# An antibody Fv against a Brevibacillus WYL domain-containing protein

Target sequence: MSKQLQRAIARKEQIQIIYLGRTGEATQRIIRPLELAGDRLKAYCLTRKAPRVFAISNILAIQPVVSMRVV

Starting Fv, heavy chain (HC) and light chain (LC): VH: EVQLVESGGGLVQPGGSLRLSCATSGFTFSKYWMSWVRQAPGKGLVWIGEVGPGGGLTNYTPSLKDQFTISRDNAKNTLYLQMNSLRAEDTAVYYCTRVSPPDDDDLINWLEYWGQGTLVTVSS VL: DIQMTQSPSSLSASVGDRVTITCRASQDIFKNLNWYQQKPGKAPKLLIYYADKLQSGVPSRFSGSGSGTDFTFTISSLQPEDIATYYCQQSYGKIFTFGQGTKLEIK

Modelled complex:
């Protein structure tokens, strides 16, 4: 479980992730991480405008939010 | 119409190996996760594992991981279960299942369609 | 692994009765809980997915509810063809697990 996720939760920050879902395609998401539970991350996904639960093992990359690349 | 037809079951000696097949039709096979579930006589359902649409992603029940390998041939629309080092407790009906349509959301999954099952009996 | 505990293990009821089966998860699984029916000698069949959504073609007397760790499956008016074993199954984890099953018989 990444220190980056824990820090973002504590600071109520938005982060950018590259996520590999069950479709097999990697997508970029902007999320507000909320809670960690085992291999699961509860978050609000700003890209999808919905609450989501991500599998942490399927997060390919984490970055701070910077100038946006829209996907 | 979605169809899943398992085959390859039968009698096998302890320590033996067996490969089960699941022939599929009525859907675009290469777009779905596929799974195997077994049921020993008089017992409950046990999930074995699954394989992703491309064949490279797998998840297994940990106690079964070293004994079973799930694979697929998308050109033949066929799912496989390779079973090795079989023991009496592996005697079961083995079901092929199609997992719900994949989407961005990993957490909304169900075993939507099931085959009729094929019986594997491990006995000397 | 996430353990699923069903209650009761078996029950008998009369035609027309309301039947309730419960399933408890060893951890929060949100609504990632499915219900299956297995009639004697047949393959399992999906009835309910995502805790409370009815699969196409399933009679409306079947329903589900719950979230978190506690889930309920209900048959509003039991029919003779509902003799089966019912299984809950979690799909929250990478490893799916079933409850032990509930065998339903008609008096």
């Amino acid at each position: 479980m990444s220190k980056q996720l824990q820090r973002a939760i504590a600071r109520k920050e938005q982060i950018q992730i590259i996520y590999l879902g069950r479709t097999g395609e990697a997508t970029q998401r902007i999320i507000r991480p909320l809670e960690l539970a085992g291999d699961r991350l509860k978050a609000y996904c700003l890209t999808r405008k919905a609450p989501r639960v991500f599998a942490i093992s399927n997060i390919l990359a984490i970055q701070p939010v910077v100038s946006m690349r829209v996907v | 119409e979605v169809q899943l037809v398992e085959s390859g079951g039968g009698l096998v000696q302890p320590g033996g190996s067996l490969r089960l097949s699941c022939a599929t039709s009525g859907f675009t096979f290469s777009k779905y996760w596929m799974s195997w579930v077994r049921q020993a006589p008089g017992k409950g359902l046990v999930w074995i594992g699954e394989v992703g649409p491309g064949g490279g992603l797998t998840n297994y029940t940990p106690s079964l991981k070293d004994q079973f390998t799930i694979s697929r041939d998308n050109a033949k629309n066929t799912l496989y279960l390779q079973m090795n080092s079989l023991r009496a407790e592996d005697t079961a009906v083995y079901y092929c299942t199609r997992v719900s349509p994949p989407d961005d959301d990993d957490l909304i999954n169900w075993l939507e369609y099931w085959g009729q099952g094929t019986l594997v009996t491990v006995s000397s | 692994d996430i353990q699923m505990t069903q209650s009761p293990s078996s029950l008998s009821a009369s035609v027309g009765d309301r039947v309730t089966i419960t399933c408890r998860a060893s951890q929060d699984i949100f609504k990632n809980l499915n219900w299956y029916q297995q009639k004697p000698g047949k393959a399992p069949k999906l009835l309910i997915y995502y805790a409370d959504k009815l699969q196409s073609g399933v009679p409306s007397r079947f329903s589900g509810s719950g979230s978190g760790t506690d889930f309920t499956f209900t048959i509003s008016s039991l029919q003779p063809e509902d003799i089966a074993t019912y299984y809950c199954q979690q799909s929250y984890g990478k490893i799916f697990t079933f409850g032990q099953g509930t065998k339903l018989e008609i008096k």

The site on this WYL domain-containing protein was rich in arginine. At the start, target Arg22 sat in a loop among HC Trp33, Glu50 and Asn109, while acidic residues of CDR-H3 paired with target Arg29, Arg48 and Arg52. The LC met a strand surface bearing target Arg40, Lys42 and Val53.

All structures and binding effects here were predicted by computer, not measured in a laboratory. Numbering runs sequentially along each chain, and residues without an HC or LC label belong to the target. Each round was compared with the incumbent, the best design up to then.

## CDR-H3 and the Arg22 loop

In round 1, HC Asn109Val was computed to be favorable and became the incumbent. The asparagine in CDR-H3 had hydrogen-bonded to Arg22, whereas valine kept only close contact, perhaps suiting the arginine's hydrocarbon stem. The pose also shifted, bringing HC Leu107 against Ala55 and costing HC Asp106 its bond to Tyr19, so the benefit may not have been purely local.

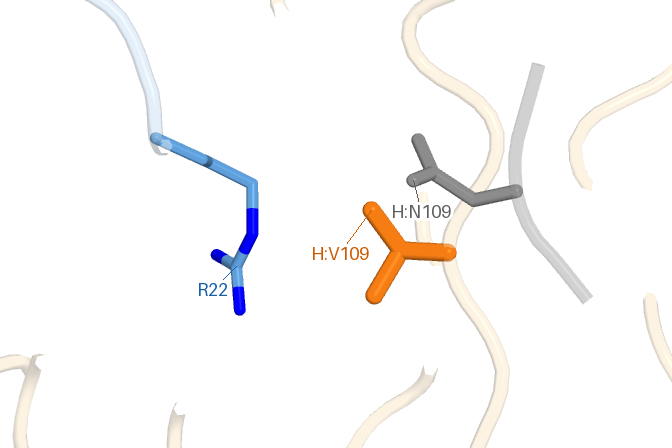
HC Asn109Val beside Arg22, with the old side chain gray, the new one orange and target residues blue. Each close-up shows one of several predicted models, with close polar atoms joined by dashes; a bond that most other predictions lack is treated as absent in the text.

Round 2, HC Asp104Leu/Leu107Ser/Val109Ile, was computed to be strongly unfavorable. HC Asp104 had hydrogen-bonded to Thr23 and the Arg22 backbone, and HC Leu107 had covered Arg40, Val53, Phe54 and Ala55. The variant could not be placed reliably; losing polar and nonpolar anchors together was a plausible cause.

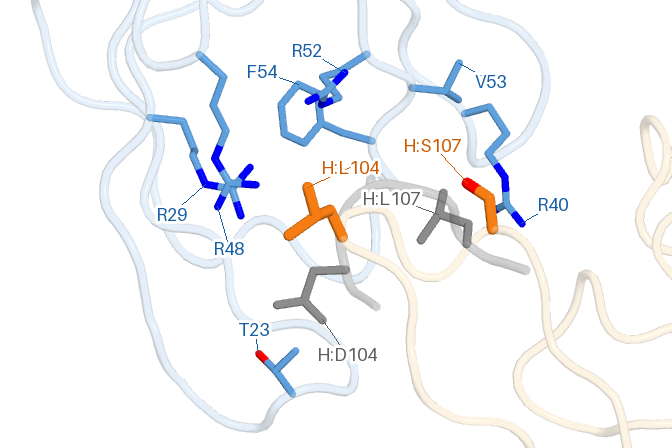
HC Asp104Leu/Leu107Ser laid onto the earlier pose, near Thr23, Arg40 and Val53.

HC Pro101Val alone, in round 3, was also computed to be strongly unfavorable. This CDR-H3 proline had made no consistent target contact, and the variant's position was uncertain. Contacts did not explain the result, though proline may have been shaping the loop.

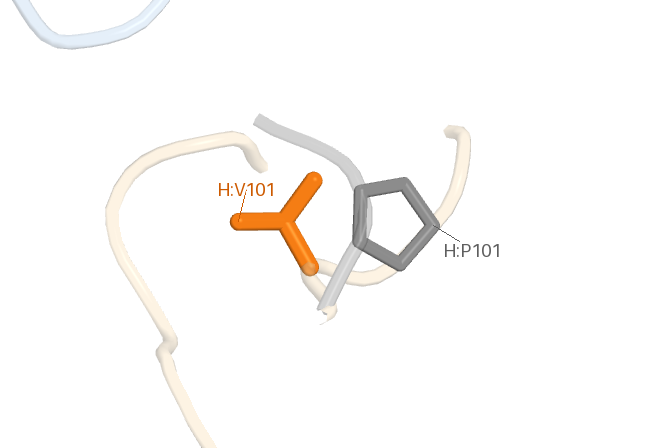
HC Pro101Val laid onto the earlier pose, with no target residue close enough to draw.

Round 4 combined HC Pro101Val/Pro102Glu with LC Asn32Tyr, was computed to be strongly favorable, and supplied the new incumbent. In a shifted pose, HC Val101 rested against Arg22, while HC Glu102 only grazed Thr23, where proline had contacted both. In CDR-L1, LC Asn32 had merely brushed Arg40, but tyrosine lay against Val53 and hydrogen-bonded to its backbone. HC Asp106 also regained Tyr19 as a bonding partner. No swap could take sole credit, but the valine's effect evidently depended on its companions.

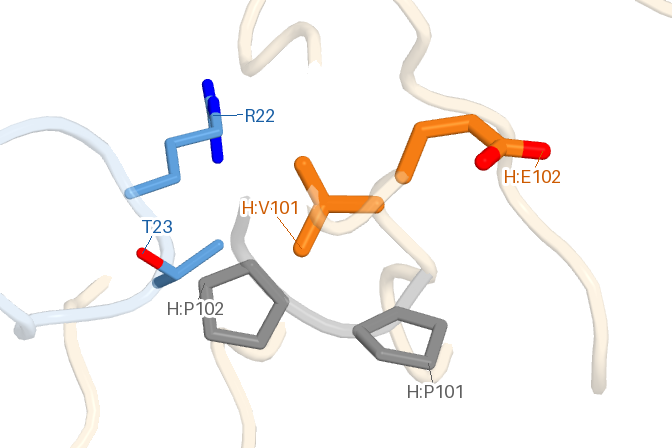
HC Pro101Val/Pro102Glu near Arg22 and Thr23, with the old binder laid onto the new pose.

## The Lys42 and Val53 surface and the neighboring CDR-H3

For round 5, HC Leu107Asp with LC Phe30Tyr/Phe96Trp was computed to be strongly unfavorable, and no dependable pose emerged. HC Leu107 and LC Phe30 had both contacted Val53, while LC Phe96 had skimmed Arg22. Putting a charge against nonpolar Val53 may have been costly, although the enlarged rings could also have contributed.

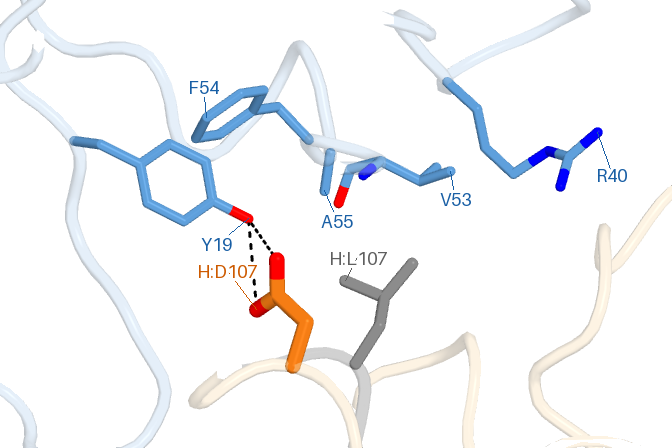
HC Leu107Asp near Arg40, Val53, Phe54 and Ala55.

Round 6 tested LC Asp28Leu, which was computed to be strongly unfavorable. The CDR-L1 aspartate had formed a salt bridge with Lys42, and leucine found no lasting contact in its place. LC Tyr32 also lost its bond to the Val53 backbone, suggesting that the disturbance spread along the loop.

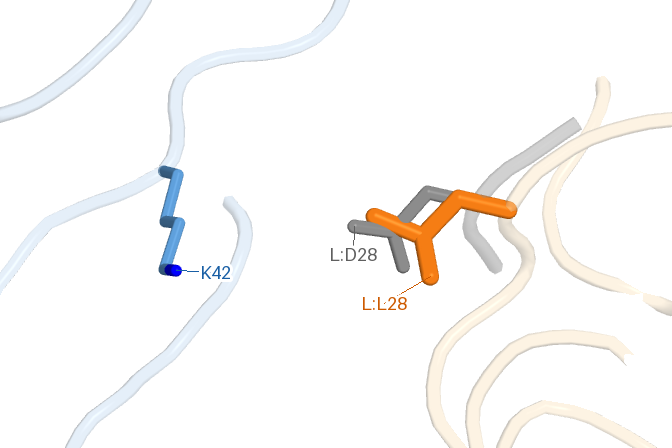
LC Asp28Leu beside Lys42.

The round 7 pair, HC Asp106Gln with LC Tyr32Phe, was computed to be highly unfavorable. HC Asp106 had hydrogen-bonded to Tyr19, Asn58 and the Arg22 backbone and paired with the charge of Arg52; the longer, neutral glutamine engaged only Arg52. Phenylalanine stayed against Val53 but lacked the hydroxyl to bond with its backbone. Either loss could have mattered.

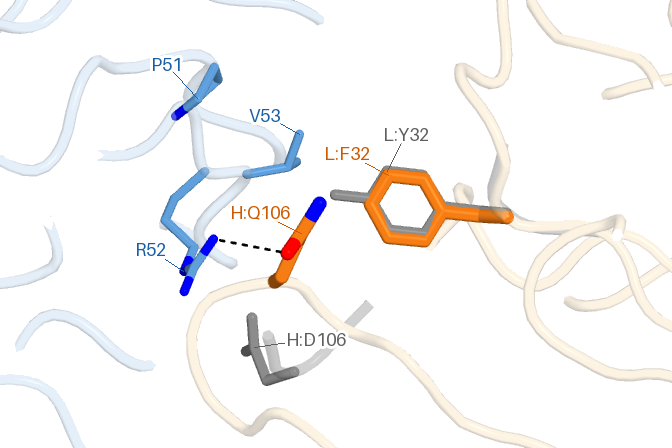
HC Asp106Gln and LC Tyr32Phe near Pro51, Arg52 and Val53, with the old binder laid onto the new pose.

A strongly unfavorable result was computed for LC Phe30Trp/Tyr32Gln in round 8. Tryptophan traded the phenylalanine's Pro51 contact for Lys42 and Arg52 while keeping Val53. Glutamine hardly reached Val53, and HC Asp106 lost its links to Arg52 and Asn58. The larger ring apparently did not offset these losses.

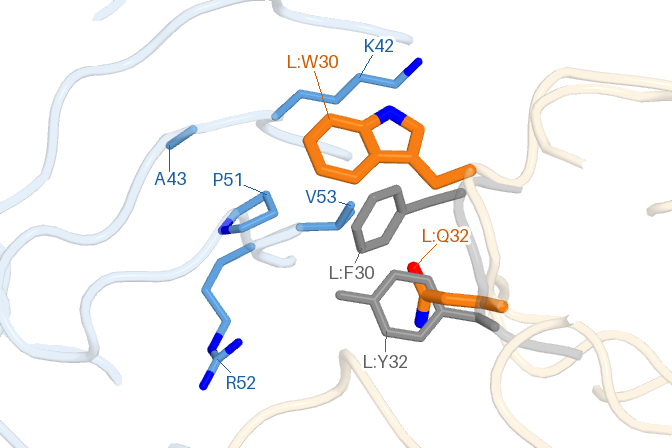
LC Phe30Trp/Tyr32Gln near Lys42, Pro51, Arg52 and Val53.

## The arginines and the surrounding CDRs

Round 9 introduced HC Trp33Ile/Asp105Glu/Val109Ile and was computed to be strongly unfavorable. Both isoleucines touched Arg22, but the backbone hydrogen bond from HC Trp33 in CDR-H1 was gone. In a shifted pose, the glutamate paired with Arg29 and Arg48 instead of Arg52, and HC Val101 left Arg22. The new salt bridges seemed poor compensation for the old arrangement.

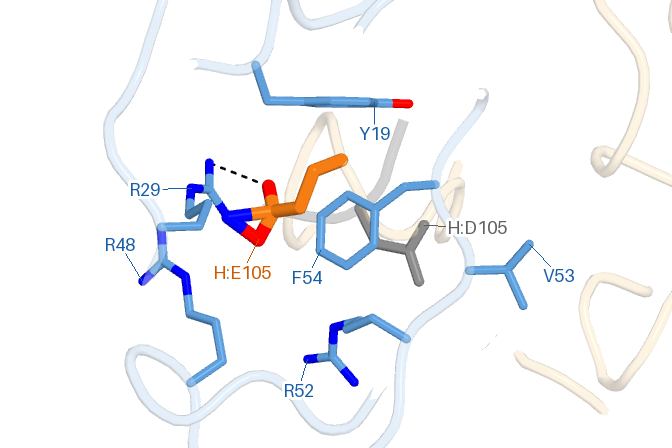
HC Asp105Glu among Tyr19, Arg29, Arg48, Arg52 and Phe54.

In round 10, HC Val101Pro with LC Tyr32Asp was computed to be very unfavorable, leaving the binding geometry unresolved. The swaps removed the valine touching Arg22 and the tyrosine bonded to Val53. Aspartate was probably a poor substitute for a ring on that nonpolar patch, but its effect was not isolated.

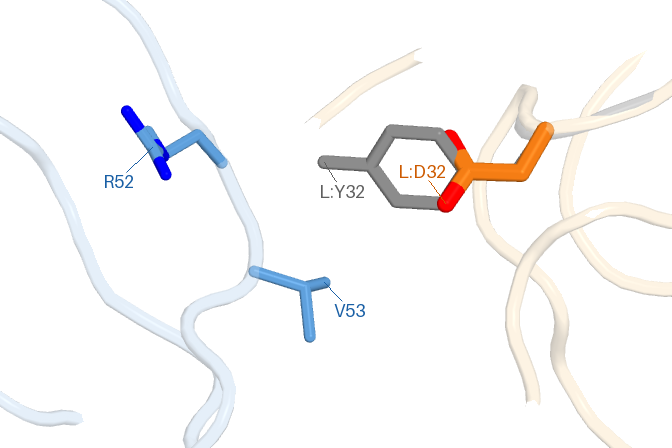
LC Tyr32Asp laid onto the earlier pose, near Arg52 and Val53.

HC Asp104Trp with LC Asp28Trp, in round 11, was computed to be favorable, and both swaps entered the incumbent. HC Trp104 gave up the salt bridge to Arg48 but still lay against it, and its backbone kept the hydrogen bonds to Arg29 and Arg52. LC Trp28 exchanged a salt bridge for close contact with Lys42 and Val53, which leucine had not achieved. Broad rings can lie along basic side chains, which may explain why these charges were dispensable, though the two contributions could not be separated.

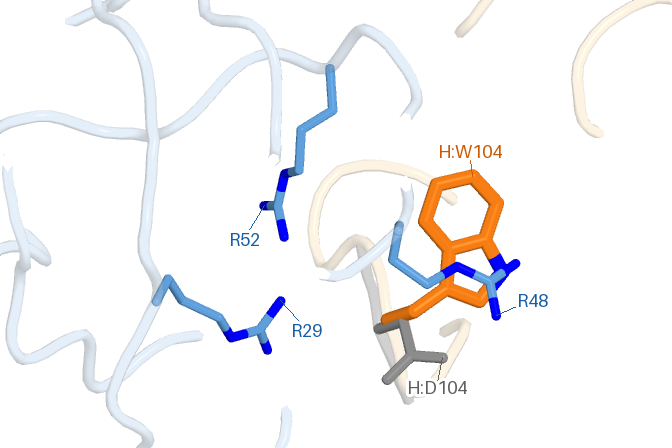
HC Asp104Trp near Arg29, Arg48 and Arg52.

Round 12, HC Leu107Ala with LC Phe30Gly/Tyr32Asp, was computed to be strongly unfavorable. The original side chains had together covered Arg40, Pro51 and Val53. Shrinking them all probably stripped away too much nonpolar surface, and the variant had no trustworthy placement.

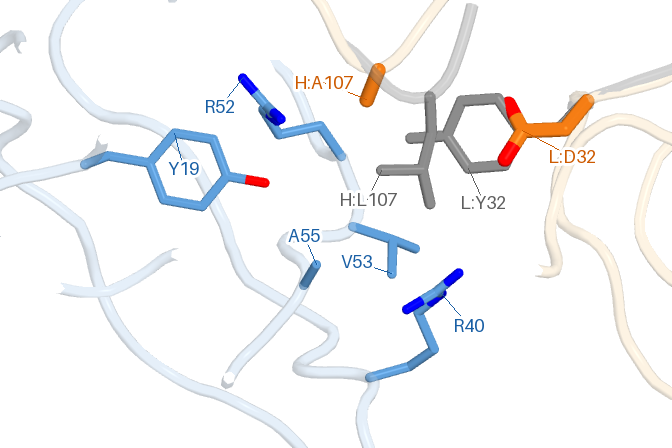
HC Leu107Ala and LC Tyr32Asp laid onto the earlier pose, near Arg40, Val53 and Ala55.

The single swap LC Tyr32His was computed to be strongly unfavorable in round 13. Histidine still leaned on Val53, but the backbone hydrogen bond disappeared. With nothing else swapped, this suggested that a ring was insufficient and that the reach of tyrosine's hydroxyl mattered.

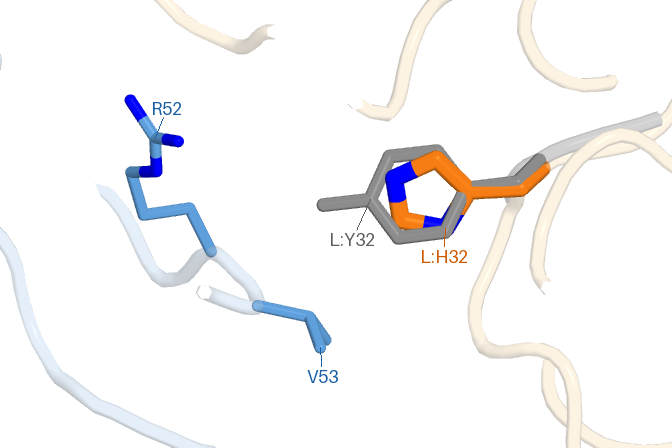
LC Tyr32His beside Arg52 and Val53.

Round 14 made HC Trp33Asp, which was computed to be unfavorable. Aspartate stayed in contact with Arg22 and gained a salt bridge, but lost the tryptophan's bond to that residue's backbone. HC Asp106 also let go of Asn58. With HC Glu50 already available to pair with Arg22, another acid may have offered less than the indole did.

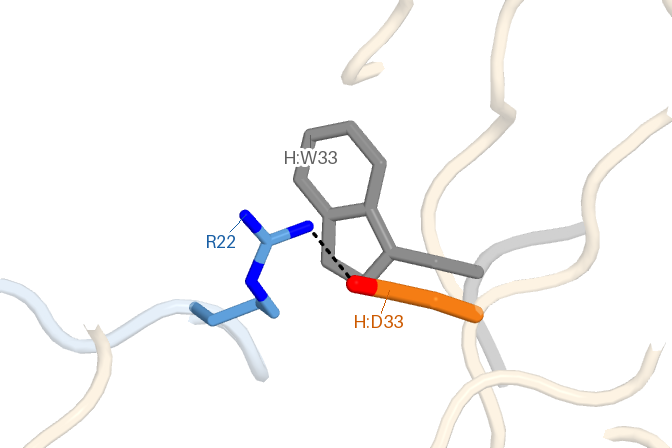
HC Trp33Asp beside Arg22.

## CDR-L3 and the contacts across the site

For LC Tyr32Thr/Gly93Tyr in round 15, the computed effect was strongly unfavorable, and the pose could not be established. Threonine was probably too short to replace the tyrosine on Val53. LC Gly93 in CDR-L3 had only grazed Arg40, so whether a ring fitted there remained unclear.

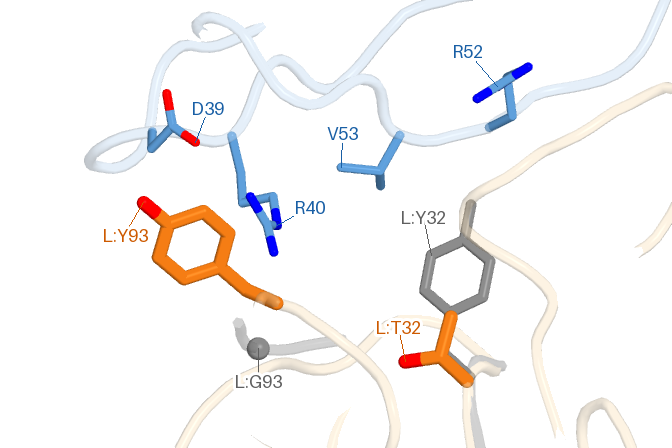
LC Tyr32Thr/Gly93Tyr laid onto the earlier pose, near Asp39, Arg40 and Val53.

Round 16 paired HC Trp33Arg with LC Tyr92Trp and was computed to be strongly unfavorable. HC Trp33 had held Arg22, while LC Tyr92 had rested on Arg40 and Val53, bonding to Arg40 through its backbone. With no reliable model of the complex, repulsion between the new arginine and Arg22 was only a possible explanation.

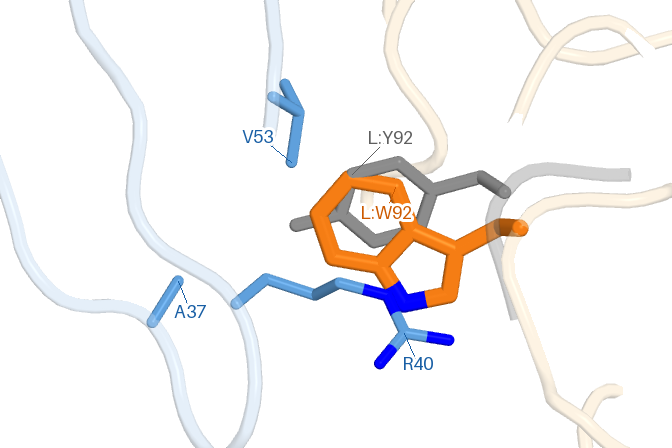
LC Tyr92Trp near Ala37, Arg40 and Val53.

HC Asp103Ile/Asp106Asn with LC Gly93Asp was computed to be highly unfavorable in round 17. HC position 103 and LC position 93 stayed marginal to the interface. HC Asn106 bonded to the Leu20 and Arg22 backbones but lost the aspartate's hydrogen bonds to Tyr19 and Asn58 and its salt bridge to Arg52. As with glutamine earlier, this pointed to a need for the carboxylate, without isolating it.

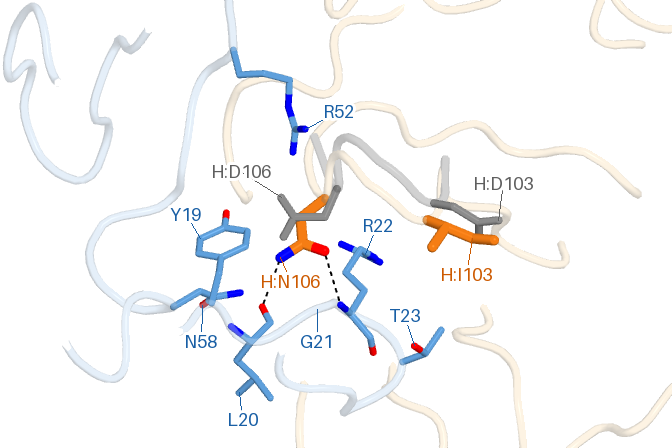
HC Asp103Ile/Asp106Asn near Tyr19, Leu20, Arg22, Arg52 and Asn58.

In round 18, HC Glu102Asn/Asp105Trp was computed to be strongly unfavorable. Asparagine lost the glutamate's faint Thr23 contact, and tryptophan lay against Arg48 and Arg52 without the aspartate's salt bridge. The pose moved, and HC Asp106 lost its bonds to Asn58 and the Arg22 backbone. Trading an acid for a ring here may have displaced that neighboring anchor.

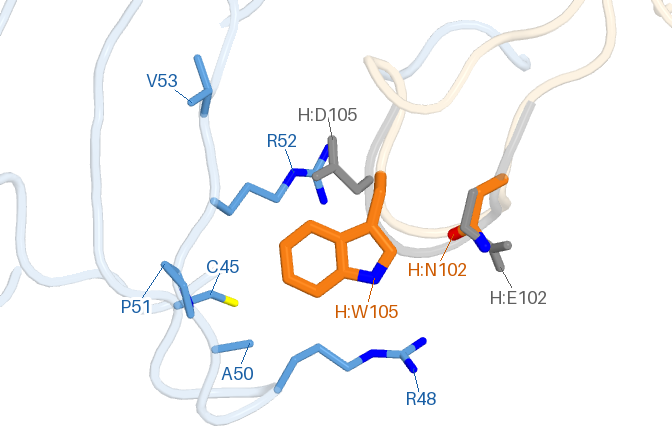
HC Glu102Asn/Asp105Trp near Arg48, Pro51, Arg52 and Val53.

## The whole interface

The best design was the incumbent from round 11, carrying HC Pro101Val/Pro102Glu/Asp104Trp/Asn109Val and LC Asp28Trp/Asn32Tyr. It was computed to be far more favorable than the start, with a confidently modelled interface.

Its sequence: VH: EVQLVESGGGLVQPGGSLRLSCATSGFTFSKYWMSWVRQAPGKGLVWIGEVGPGGGLTNYTPSLKDQFTISRDNAKNTLYLQMNSLRAEDTAVYYCTRVSVEDWDDLIVWLEYWGQGTLVTVSS VL: DIQMTQSPSSLSASVGDRVTITCRASQWIFKYLNWYQQKPGKAPKLLIYYADKLQSGVPSRFSGSGSGTDFTFTISSLQPEDIATYYCQQSYGKIFTFGQGTKLEIK

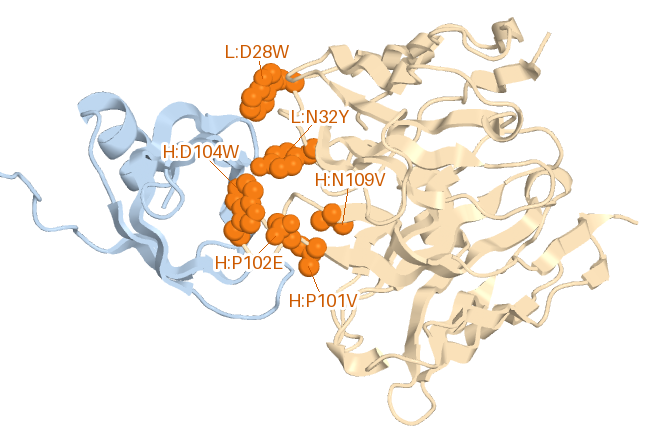
The whole final complex, with the target pale blue, the binder pale orange and side chains that differ from the start as orange spheres.

Around Arg22, the predictions favored mostly nonpolar surroundings, from HC Trp33, Val101 and Val109, with HC Glu50 supplying the countercharge. They favored short acids at HC 105 and 106, both paired with Arg52 and the latter also bonded to Tyr19 and Asn58. Tryptophans at HC 104 and LC 28, tested together, suited Arg48 and Lys42. The surface spanning Arg40, Pro51 and Val53 was best served by bulky, uncharged residues: HC Leu107 and LC Phe30, Tyr92 and especially Tyr32, with its bond to the Val53 backbone.

The predictions argued against replacing LC Tyr32 or HC Trp33, neutralizing HC Asp105 or Asp106, and putting small or charged residues over Val53, although much of that evidence came from combined swaps. Despite the site's positive charge, they favored acids only at particular positions, with close-fitting rings and preserved backbone hydrogen bonds elsewhere.